# Shaping an antibody Fv against an AraC-type DNA-binding domain

The target comes from a Bacillales protein containing an AraC-type DNA-binding domain.

Target sequence: MDYFERIQDSIEFIEKNLQGEVKITEISSKSCFSAFHFQRIFQAITGFSVQEYIRSRRLSEAAVLLKETRKNILEIALFFQYGSQEAFTRAFVNHFGLTPANYRRGGTIIKQQKKLTFWITKIR

Starting antibody Fv: VH: EVQLLESGGGLVQPGGSLRLSCAASGFTFSRYMMAWVRQAPGKGLEWVSRIRPNGITIHYADSVKGRFTISRDNSKNTLYLQMNSLRAEDTAVYYCAGTEVPDDDDDPKVGGNVLEHWGQGTLVTVSS VL: DIQMTQSPSSLSASVGDRVTITCRASQSVEDFLAWYQQKPGKAPKLLIYKASILHTGVPSRFSGSGSGTEFSLTISGLQPDDFATYYCQQGGGAAQTFGQGTKVEIK

Here is the predicted structure of the unmutated complex.
């Protein structure tokens, strides 16, 4: 069983669904692991828990929207499944160290989490 | 009990270098946002730099950009400040400080960028 | 960087007085505002975070209020232990700047 390929399939599913509800059972079904084994393997390969990866990716894509669009902050928060602007703002500050509003208007550089990609060498 | 202990302060000539350390104990260091704050003799507090738990997300005060480097070693529970091209105005007591970053919204931790825990400070004197 | 203007720079007061210290931010910091107390020769001590929440062990005579750009710290019924220097600090910007401090002295 190629664990890197299975985890990459799960990453691809997460990436397609960042703006929607993502359940661990749906993610693990793409890997053919049980939910318990999936989370252990995901963390071993990626260095993230599944929830940490999703949170980091959502916040990083939100940072892109803050710079590239004029969407209001509540609209961005709801787009990425935060229940309120306050919840989104706290998550953004805890992750990046400044508010979404201050990030949008300033020139501050943050370290965004990019989609993880693992290479799988196929014999052909 | 949370404990933070700075070391590495001393007397250094202008243009010189010094490396400060902050030894942490009594908590999960790898979950903490850490910062350096300095205070010149008889003056107020000046934020210097901070580093997120990942060791990569870093911000500096304009007064130290390009001269100071903050870093951390989570395996040794230690925060560092490498200070290069030191100037007389860098003379200060240097504090390390930090707080745990909450996992989610219902975590009761203080969080944010608040400096909940402080060390006792280490004196850096930059003098000819 | 967000500038924090703290006033007054010093004040004289008597035990039992009510004192108010203000802090103004050059840009909104929402509720990402903390207050610290510092006594001579000691590290600062956190009093209030999220503009109004008392940190564990802080006496109830301390209160904080405000949001956005204007904040205040109030001490109701000043005690001898409260003669110290007080700082605000914002956590909403990239730099976590402090106010310049308010020294509270015995009249």
């Amino acid at each position: 069983m190629d664990y890197f390929e299975r985890i990459q399939d799960s990453i691809e599913f997460i990436e397609k669904n960042l703006q929607g509800e993502v359940k661990i059972t749906e993610i693990s079904s793409k890997s053919c692991f049980s939910a318990f084994h999936f989370q252990r393997i995901f963390q071993a390969i990626t260095g993230f828990s599944v929830q940490e990866y999703i949170r980091s990716r959502r916040l990083s894509e939100a940072a892109v929207l803050l710079k590239e669009t004029r969407k209001n902050i509540l609209e961005i928060a709801l787009f990425f499944q935060y229940g309120s602007q306050e919840a989104f703002t706290r998550a953004f500050v805890n992750h990046f160290g400044l508010t979404p509003a201050n990030y949008r208007r300033g020139g501050t550089i943050i370290k965004q989490q990019k989609k993880l990609t693992f290479w799988i060498t196929k014999i052909r | 009990e949370v404990q933070l202990l700075e070391s590495g302060g001393g007397l250094v000539q202008p243009g010189g270098s010094l490396r400060l350390s902050c030894a942490a104990s009594g908590f999960t260091f790898s979950r903490y946002m850490m910062a350096w704050v300095r205070q010149a003799p008889g003056k107020g507090l000046e934020w210097v730099s901070r580093i997120r738990p990942n060791g990569i997300t870093i911000h500096y005060a304009d007064s130290v950009k390009g001269r100071f480097t903050i870093s951390r070693d989570n395996s040794k529970n230690t925060l560092y400040l490498q200070m290069n091209s030191l100037r007389a105005e860098d003379t200060a007591v240097y504090y390390c400080a930090g707080t745990e970053v909450p996992d989610d919204d219902d975590d009761p931790k203080v969080g944010g960028n608040v400096l909940e825990h402080w060390g006792q400070g280490t004196l850096v004197t930059v003098s000819s | 960087d967000i500038q924090m203007t703290q006033s007054p720079s010093s004040l004289s007061a008597s035990v039992g007085d009510r004192v108010t210290i203000t802090c103004r931010a050059s840009q909104s910091v929402e509720d990402f505002l903390a207050w610290y107390q510092q006594k001579p020769g000691k590290a600062p001590k956190l009093l209030i975070y999220k503009a109004s929440i008392l940190h564990t062990g802080v006496p109830s005579r301390f209160s904080g209020s405000g949001s956005g750009t204007e904040f205040s710290l109030t001490i109701s019924g000043l005690q001898p232990d409260d003669f110290a220097t007080y700082y605000c600090q914002q956590g909403g910007g990239a730099a976590q700047t402090f106010g310049q401090g308010t020294k509270v002295e015995i009249k």

The site centres on a target helix carrying R90, V93, N94 and F96, and the following loop, G97 to T99. Target R55, N102, T108 and K111 extend this surface. Numbering runs sequentially along each chain, including the antibody's VH and VL.

At the start, VH R50 and N113 hydrogen-bond to the backbone of target G97, while VH R52, V101 and P102 gather around target N94. VL F32 lies against target T89, R90, V93 and T99, and the backbone of VL G92 bonds to target T99 and N102. All structures and binding effects here are computed predictions, not measurements.

## VH G112F

VH G112F is predicted to destabilize the complex. In CDR-H3, glycine only grazes target V93 and N94, whereas phenylalanine leans on target R90 and bonds through its backbone to N94. Elsewhere, VL S28 loses its hydrogen bond to target N102, and VL K50 is no longer near the like-charged target R90. The ring may shift the Fv at a net cost, and the starting design stays.

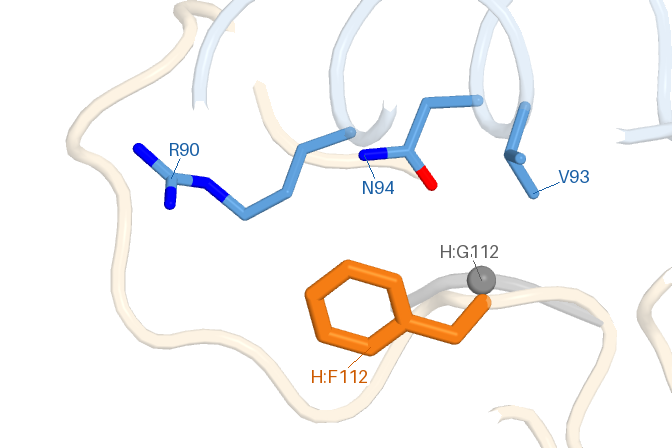
VH G112F beside target R90, V93 and N94, with the old side chain gray, the new one orange and target residues blue. In every panel, a dashed line is a polar contact in that particular model; the text goes by what most predictions agree on, which may be fewer bonds.

## VH N113L + VL G92M

This design has far lower predicted affinity than the start. VH N113 in CDR-H3 normally bonds to target G97, and VL G92 in CDR-L3 to target T99 and N102. The variant cannot be placed reliably, so its contacts are unknown. Leucine lacks the bonding amide, and methionine may crowd a close backbone approach, but their shares of the loss are unclear. Neither is kept.

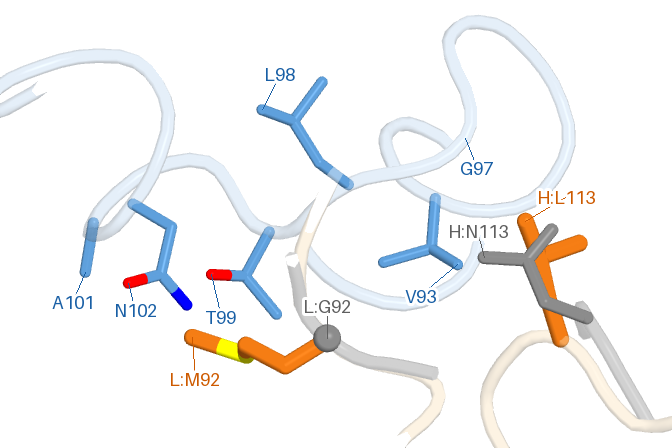
VH N113L + VL G92M, laid onto the earlier design's pose, with target V93, G97, L98, T99, A101 and N102.

## VH R31K + VH R52M

VH R31K + R52M is expected to improve binding, making this the best design so far. Position 31 in CDR-H1 has no lasting target contact with either residue. In CDR-H2, arginine's hydrogen bond to the target N94 backbone gives way to methionine resting against N94. Position 52 seems the likelier cause because it touches the target, but neither change is tested alone. Both carry forward.

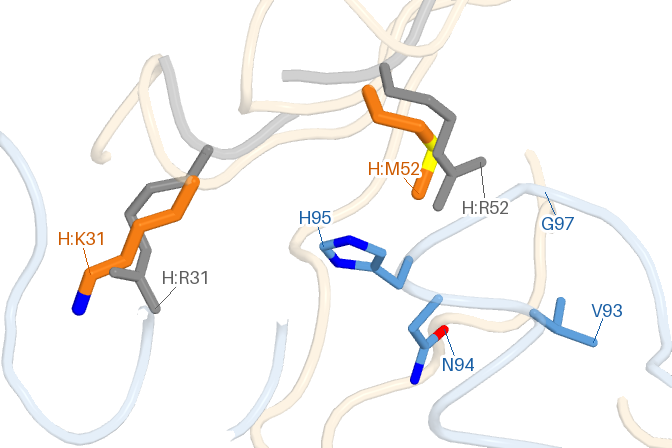
VH R31K + R52M with target V93, N94, H95 and G97.

## VH G112A + VL Q96W

Predicted affinity for this pair is severely compromised, and it is dropped. VH A112 keeps the backbone bond that glycine now makes to target N94. In CDR-L3, VL Q96 bonds to the target G97 backbone, which tryptophan only brushes.

The bonds from VH N113 to target G97 and VL S28 to target N102 also disappear. VH M52 moves from target N94 to G97 and VH H59 gains a bond to target F96, apparently without making up the loss.

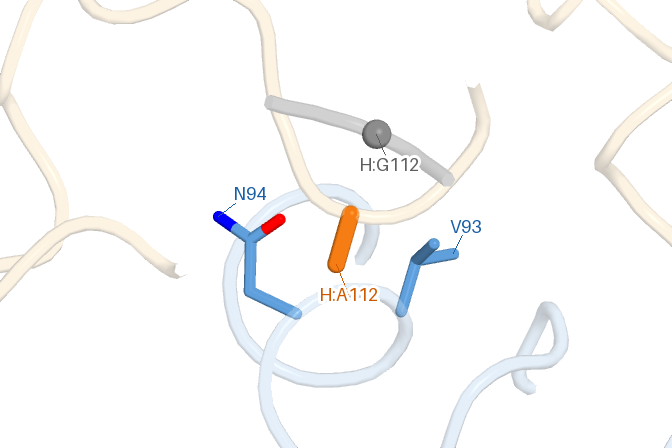
VH G112A beside target V93 and N94.

## VL A94E + VL Q96W

Together, these CDR-L3 changes destabilize the modelled complex and are discarded. Glutamate adds a hydrogen bond to target T108, which alanine simply touches, and tryptophan here preserves the bond to target G97.

The cost may partly lie elsewhere, since VH N113 and VL S28 again lose their hydrogen bonds. Meanwhile VH M52 leaves target N94 for F96 and G97, and VH H59 bonds to the target F96 backbone.

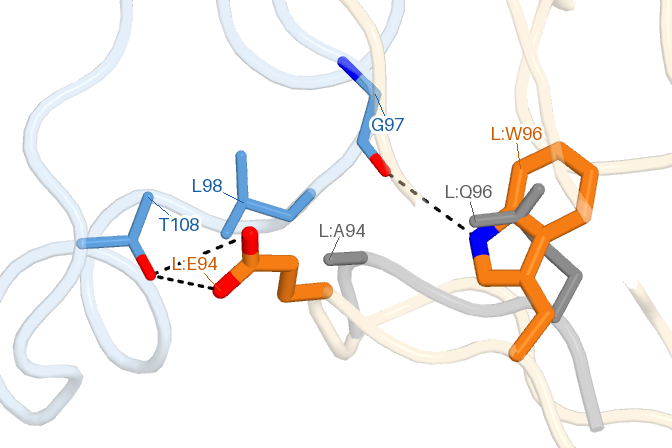
VL A94E + Q96W with target G97, L98 and T108.

## VH P53K + VH G112A

Predicted affinity for VH P53K + G112A is similar to that of the best design so far, which stays. Neither proline nor lysine at position 53 in CDR-H2 steadily engages the target. Alanine keeps glycine's backbone bond to target N94 and also nestles against it. VH M52 shifts from target N94 to G97, VH H59 bonds to target F96 and VH N113 reaches target V93, with no evident net benefit.

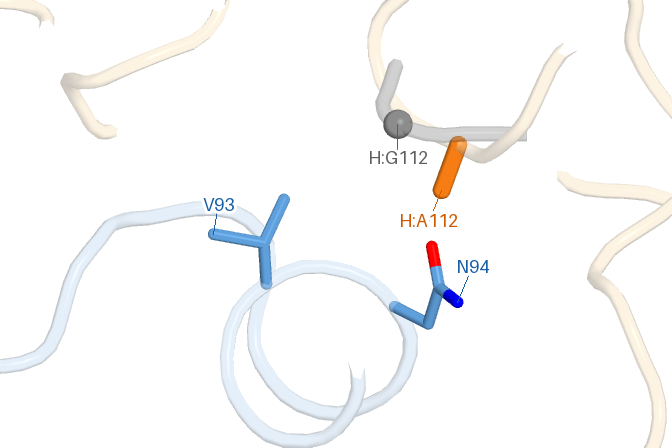
VH G112A near target V93 and N94.

## VH D104R + VL S28A

This pair is expected to leave binding about as it is, and is not adopted. VH D104 in CDR-H3 only skims target R55, Y82 and A91, and arginine skims just R55, which may be why reversing the charge is tolerated. In CDR-L1, VL position 28 bonds to target N102 through its backbone, so alanine can do the same job as serine.

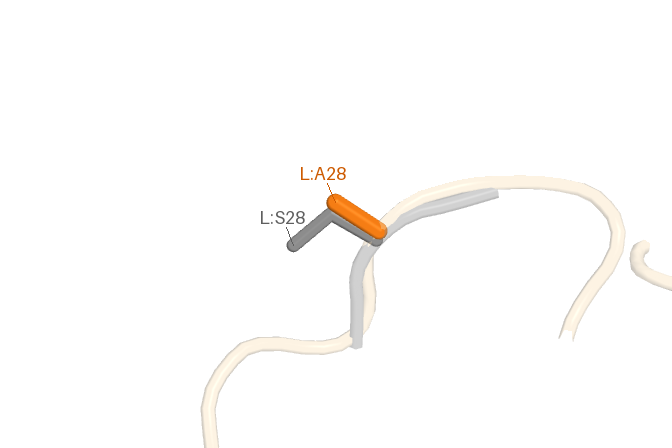
VL S28A, with no target residue near enough to draw.

## VH P102I + VL G93T

Computed affinity for these changes is heavily compromised, so both are dropped. VH P102 in CDR-H3 sits against target N94, which isoleucine hardly reaches. VL G93 in CDR-L3 lightly touches target G97, L98 and N102, while threonine presses against N102.

VH D103 even gains a salt bridge to target R55, and VL Q27 a hydrogen bond to target N102, so contacts explain the loss poorly. Replacing proline and glycine may disturb the shapes of these loops.

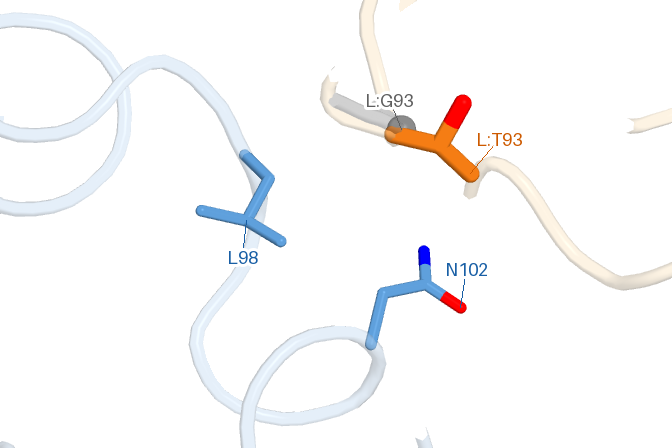
VL G93T beside target L98 and N102.

## VL Q96W

On its own, VL Q96W is predicted to destabilize the complex. Glutamine's hydrogen bond to the target G97 backbone becomes a glancing contact. VL S28 loses its bond to target N102, although VH H59 gains one to target F96. The VL S28 bond vanishes in every design with this tryptophan, suggesting that its bulk unsettles the wider fit. Glutamine stays.

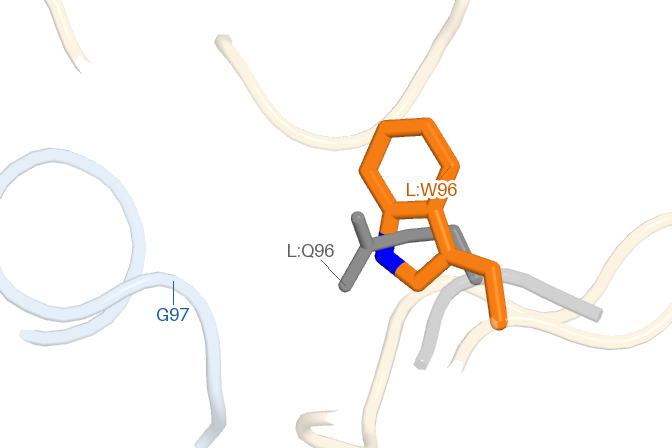
VL Q96W next to target G97.

## VH P102E + VH N113L

This CDR-H3 variant has lower predicted affinity than the best design so far and is set aside. Where proline lies against target N94, glutamate approaches the equally negative target E52. Leucine touches target V93 and G97 but cannot reproduce asparagine's bond to the G97 backbone, and VH R50 loses its bond there too. Repulsion and lost hydrogen bonding could both contribute.

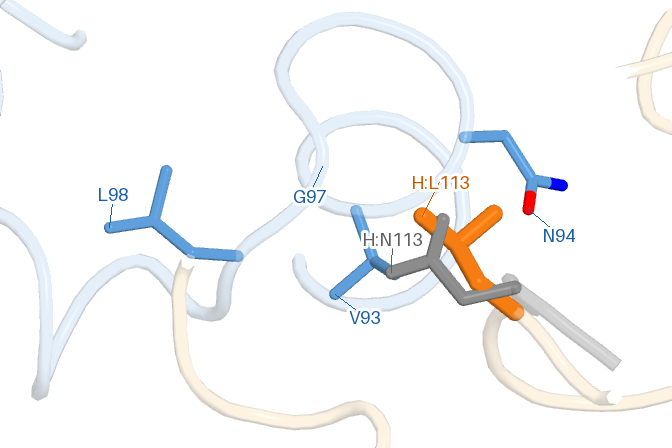
VH N113L with target V93, N94, G97 and L98.

## VH N113L + VL Q96S

VH N113L + VL Q96S is expected to weaken binding and is not kept. Both original amides bond to the backbone of target G97. Leucine offers only nonpolar contact with target V93 and G97, and the shorter serine makes no consistent contact. A plausible reading is that this backbone needs polar partners once the antibody shields it from water.

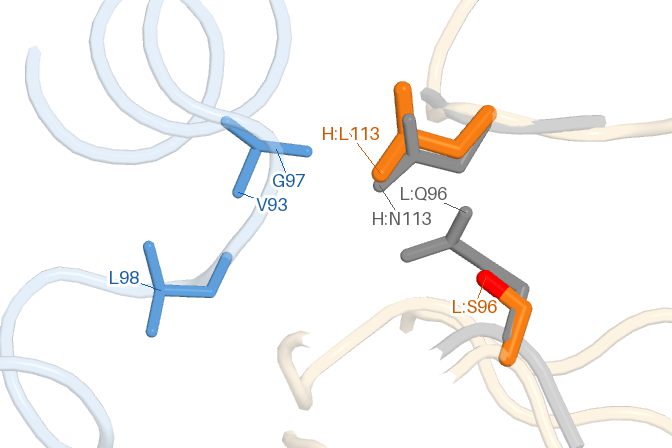
VH N113L + VL Q96S with target V93, G97 and L98.

## VL A94E

Predicted affinity is compromised by VL A94E alone, so alanine stays. Glutamate retains the contact with target T108 and adds a hydrogen bond to it, so the contacts do not explain the result. Stripping water from a carboxylate may cost more than the new bond returns.

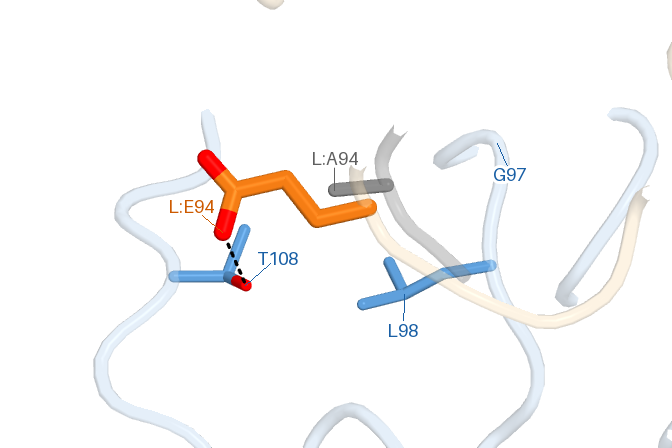
VL A94E with target G97, L98 and T108.

## VH G112A

Alone, VH G112A leaves the predicted stability of the complex essentially unchanged, and glycine is retained. Alanine preserves the backbone bond to target N94 and fits against that residue, while VH R50 loses its bond to target G97. A methyl group seems tolerable here, so the large loss alongside VL Q96W probably reflects the tryptophan or the combination.

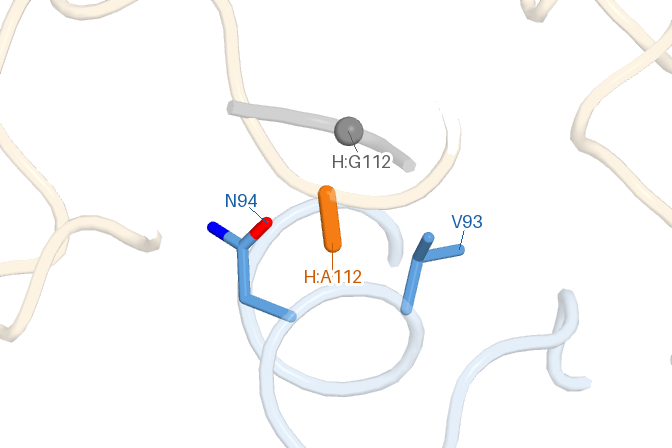
VH G112A with target V93 and N94.

## VH R50W + VH G112Q

This design has much lower computed affinity than the best design so far and is rejected. In CDR-H2, tryptophan covers target G97 without arginine's hydrogen bond to its backbone. Glutamine at VH 112 loses glycine's bond to target N94 and finds no stable partner.

VH P102 gains a bond to target N94 and VH V110 meets target R90 and N94, but VH M52 releases target N94 and VL S28 loses its bond to target N102. The larger side chains may force a poorer arrangement.

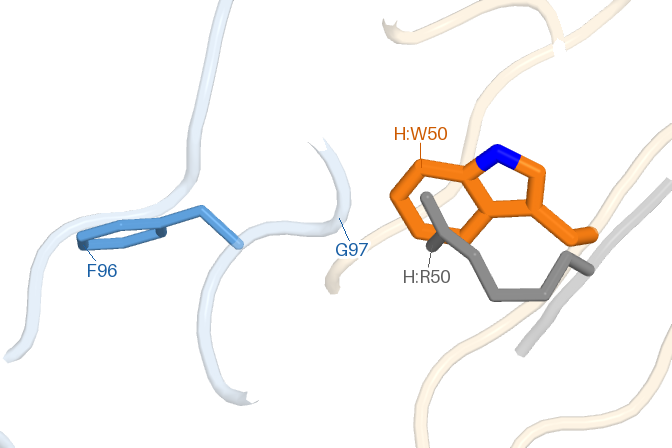
VH R50W beside target F96 and G97.

## VH R50K

VH R50K is expected to improve binding and joins the best design so far. Lysine keeps arginine's hydrogen bond to the target G97 backbone and also settles against that residue. VH M52 gains contact with target G97, VH H59 bonds to the target F96 backbone, and VH D105 meets target A87. A slimmer hydrogen-bond donor may let the surrounding residues seat more closely.

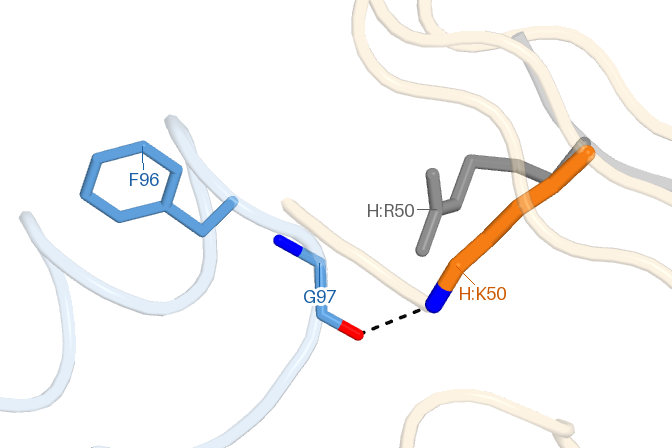
VH R50K beside target F96 and G97.

## VH M52S + VH T57Q

Predicted affinity for this CDR-H2 pair is improved, and both changes are kept. Serine gives up methionine's contacts with target N94 and G97. Glutamine maintains threonine's contact with target F96 and extends to K111, lying against it and bonding to its backbone. The longer reach is an appealing explanation, but the smaller serine may also relieve crowding, and their effects are not separated.

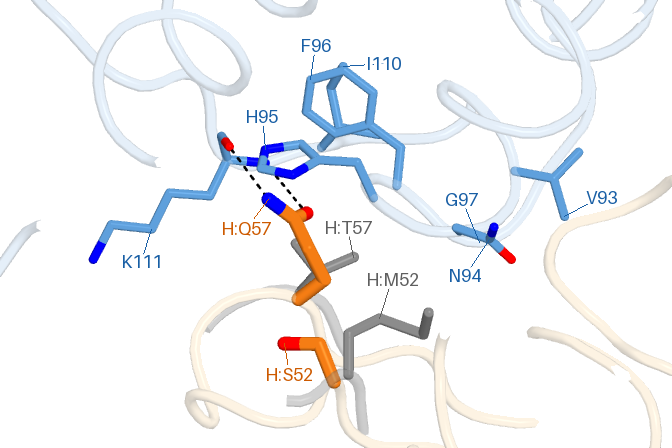
VH M52S + T57Q with target V93, N94, H95, F96, G97, I110 and K111.

## VH R31K + R50K + R52S + T57Q

The best design overall carries these VH changes with an unaltered VL. It is predicted to bind far better than the start, and its interface is modelled with confidence.

Final sequence: VH: EVQLLESGGGLVQPGGSLRLSCAASGFTFSKYMMAWVRQAPGKGLEWVSKISPNGIQIHYADSVKGRFTISRDNSKNTLYLQMNSLRAEDTAVYYCAGTEVPDDDDDPKVGGNVLEHWGQGTLVTVSS VL: DIQMTQSPSSLSASVGDRVTITCRASQSVEDFLAWYQQKPGKAPKLLIYKASILHTGVPSRFSGSGSGTEFSLTISGLQPDDFATYYCQQGGGAAQTFGQGTKVEIK

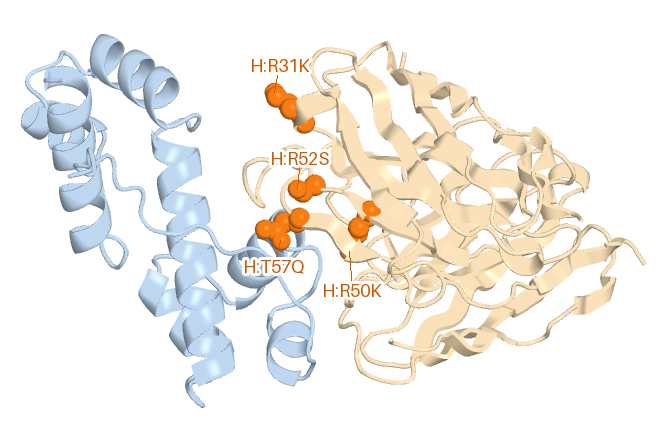
The whole final complex, with the target pale blue, the binder pale orange and side chains that differ from the start as orange spheres.

## What this target wants from a binder

The predictions favor polar side chains that reach the target's backbone: VH K50 and N113 at target G97, VH H59 at target F96, and VH Q57 at target K111. Alongside VH Q57, a small serine suffices at VH 52. Glutamine is also favored at VL 96, although its earlier bond to target G97 is not among the final contacts.

Around these bonds, the favored design keeps aromatic VL F32 against target T89, V93 and T99, nonpolar VH V101 and P102 against target N94, and VH I56 against target K111. Small residues bring the antibody's own backbone close, with VL G92 at target T99 and N102, and glycine or alanine at VH 112 beside target N94.

The predictions disfavor large residues at VH 112, tryptophan at VL 96 and glutamate at VL 94. On the evidence of paired changes only, they also argue against tryptophan at VH 50 and against replacing VH P102, VH N113, VL G92 or VL G93. An added contact is no guarantee of better predicted binding, and looks most promising when the bonds around target G97 survive.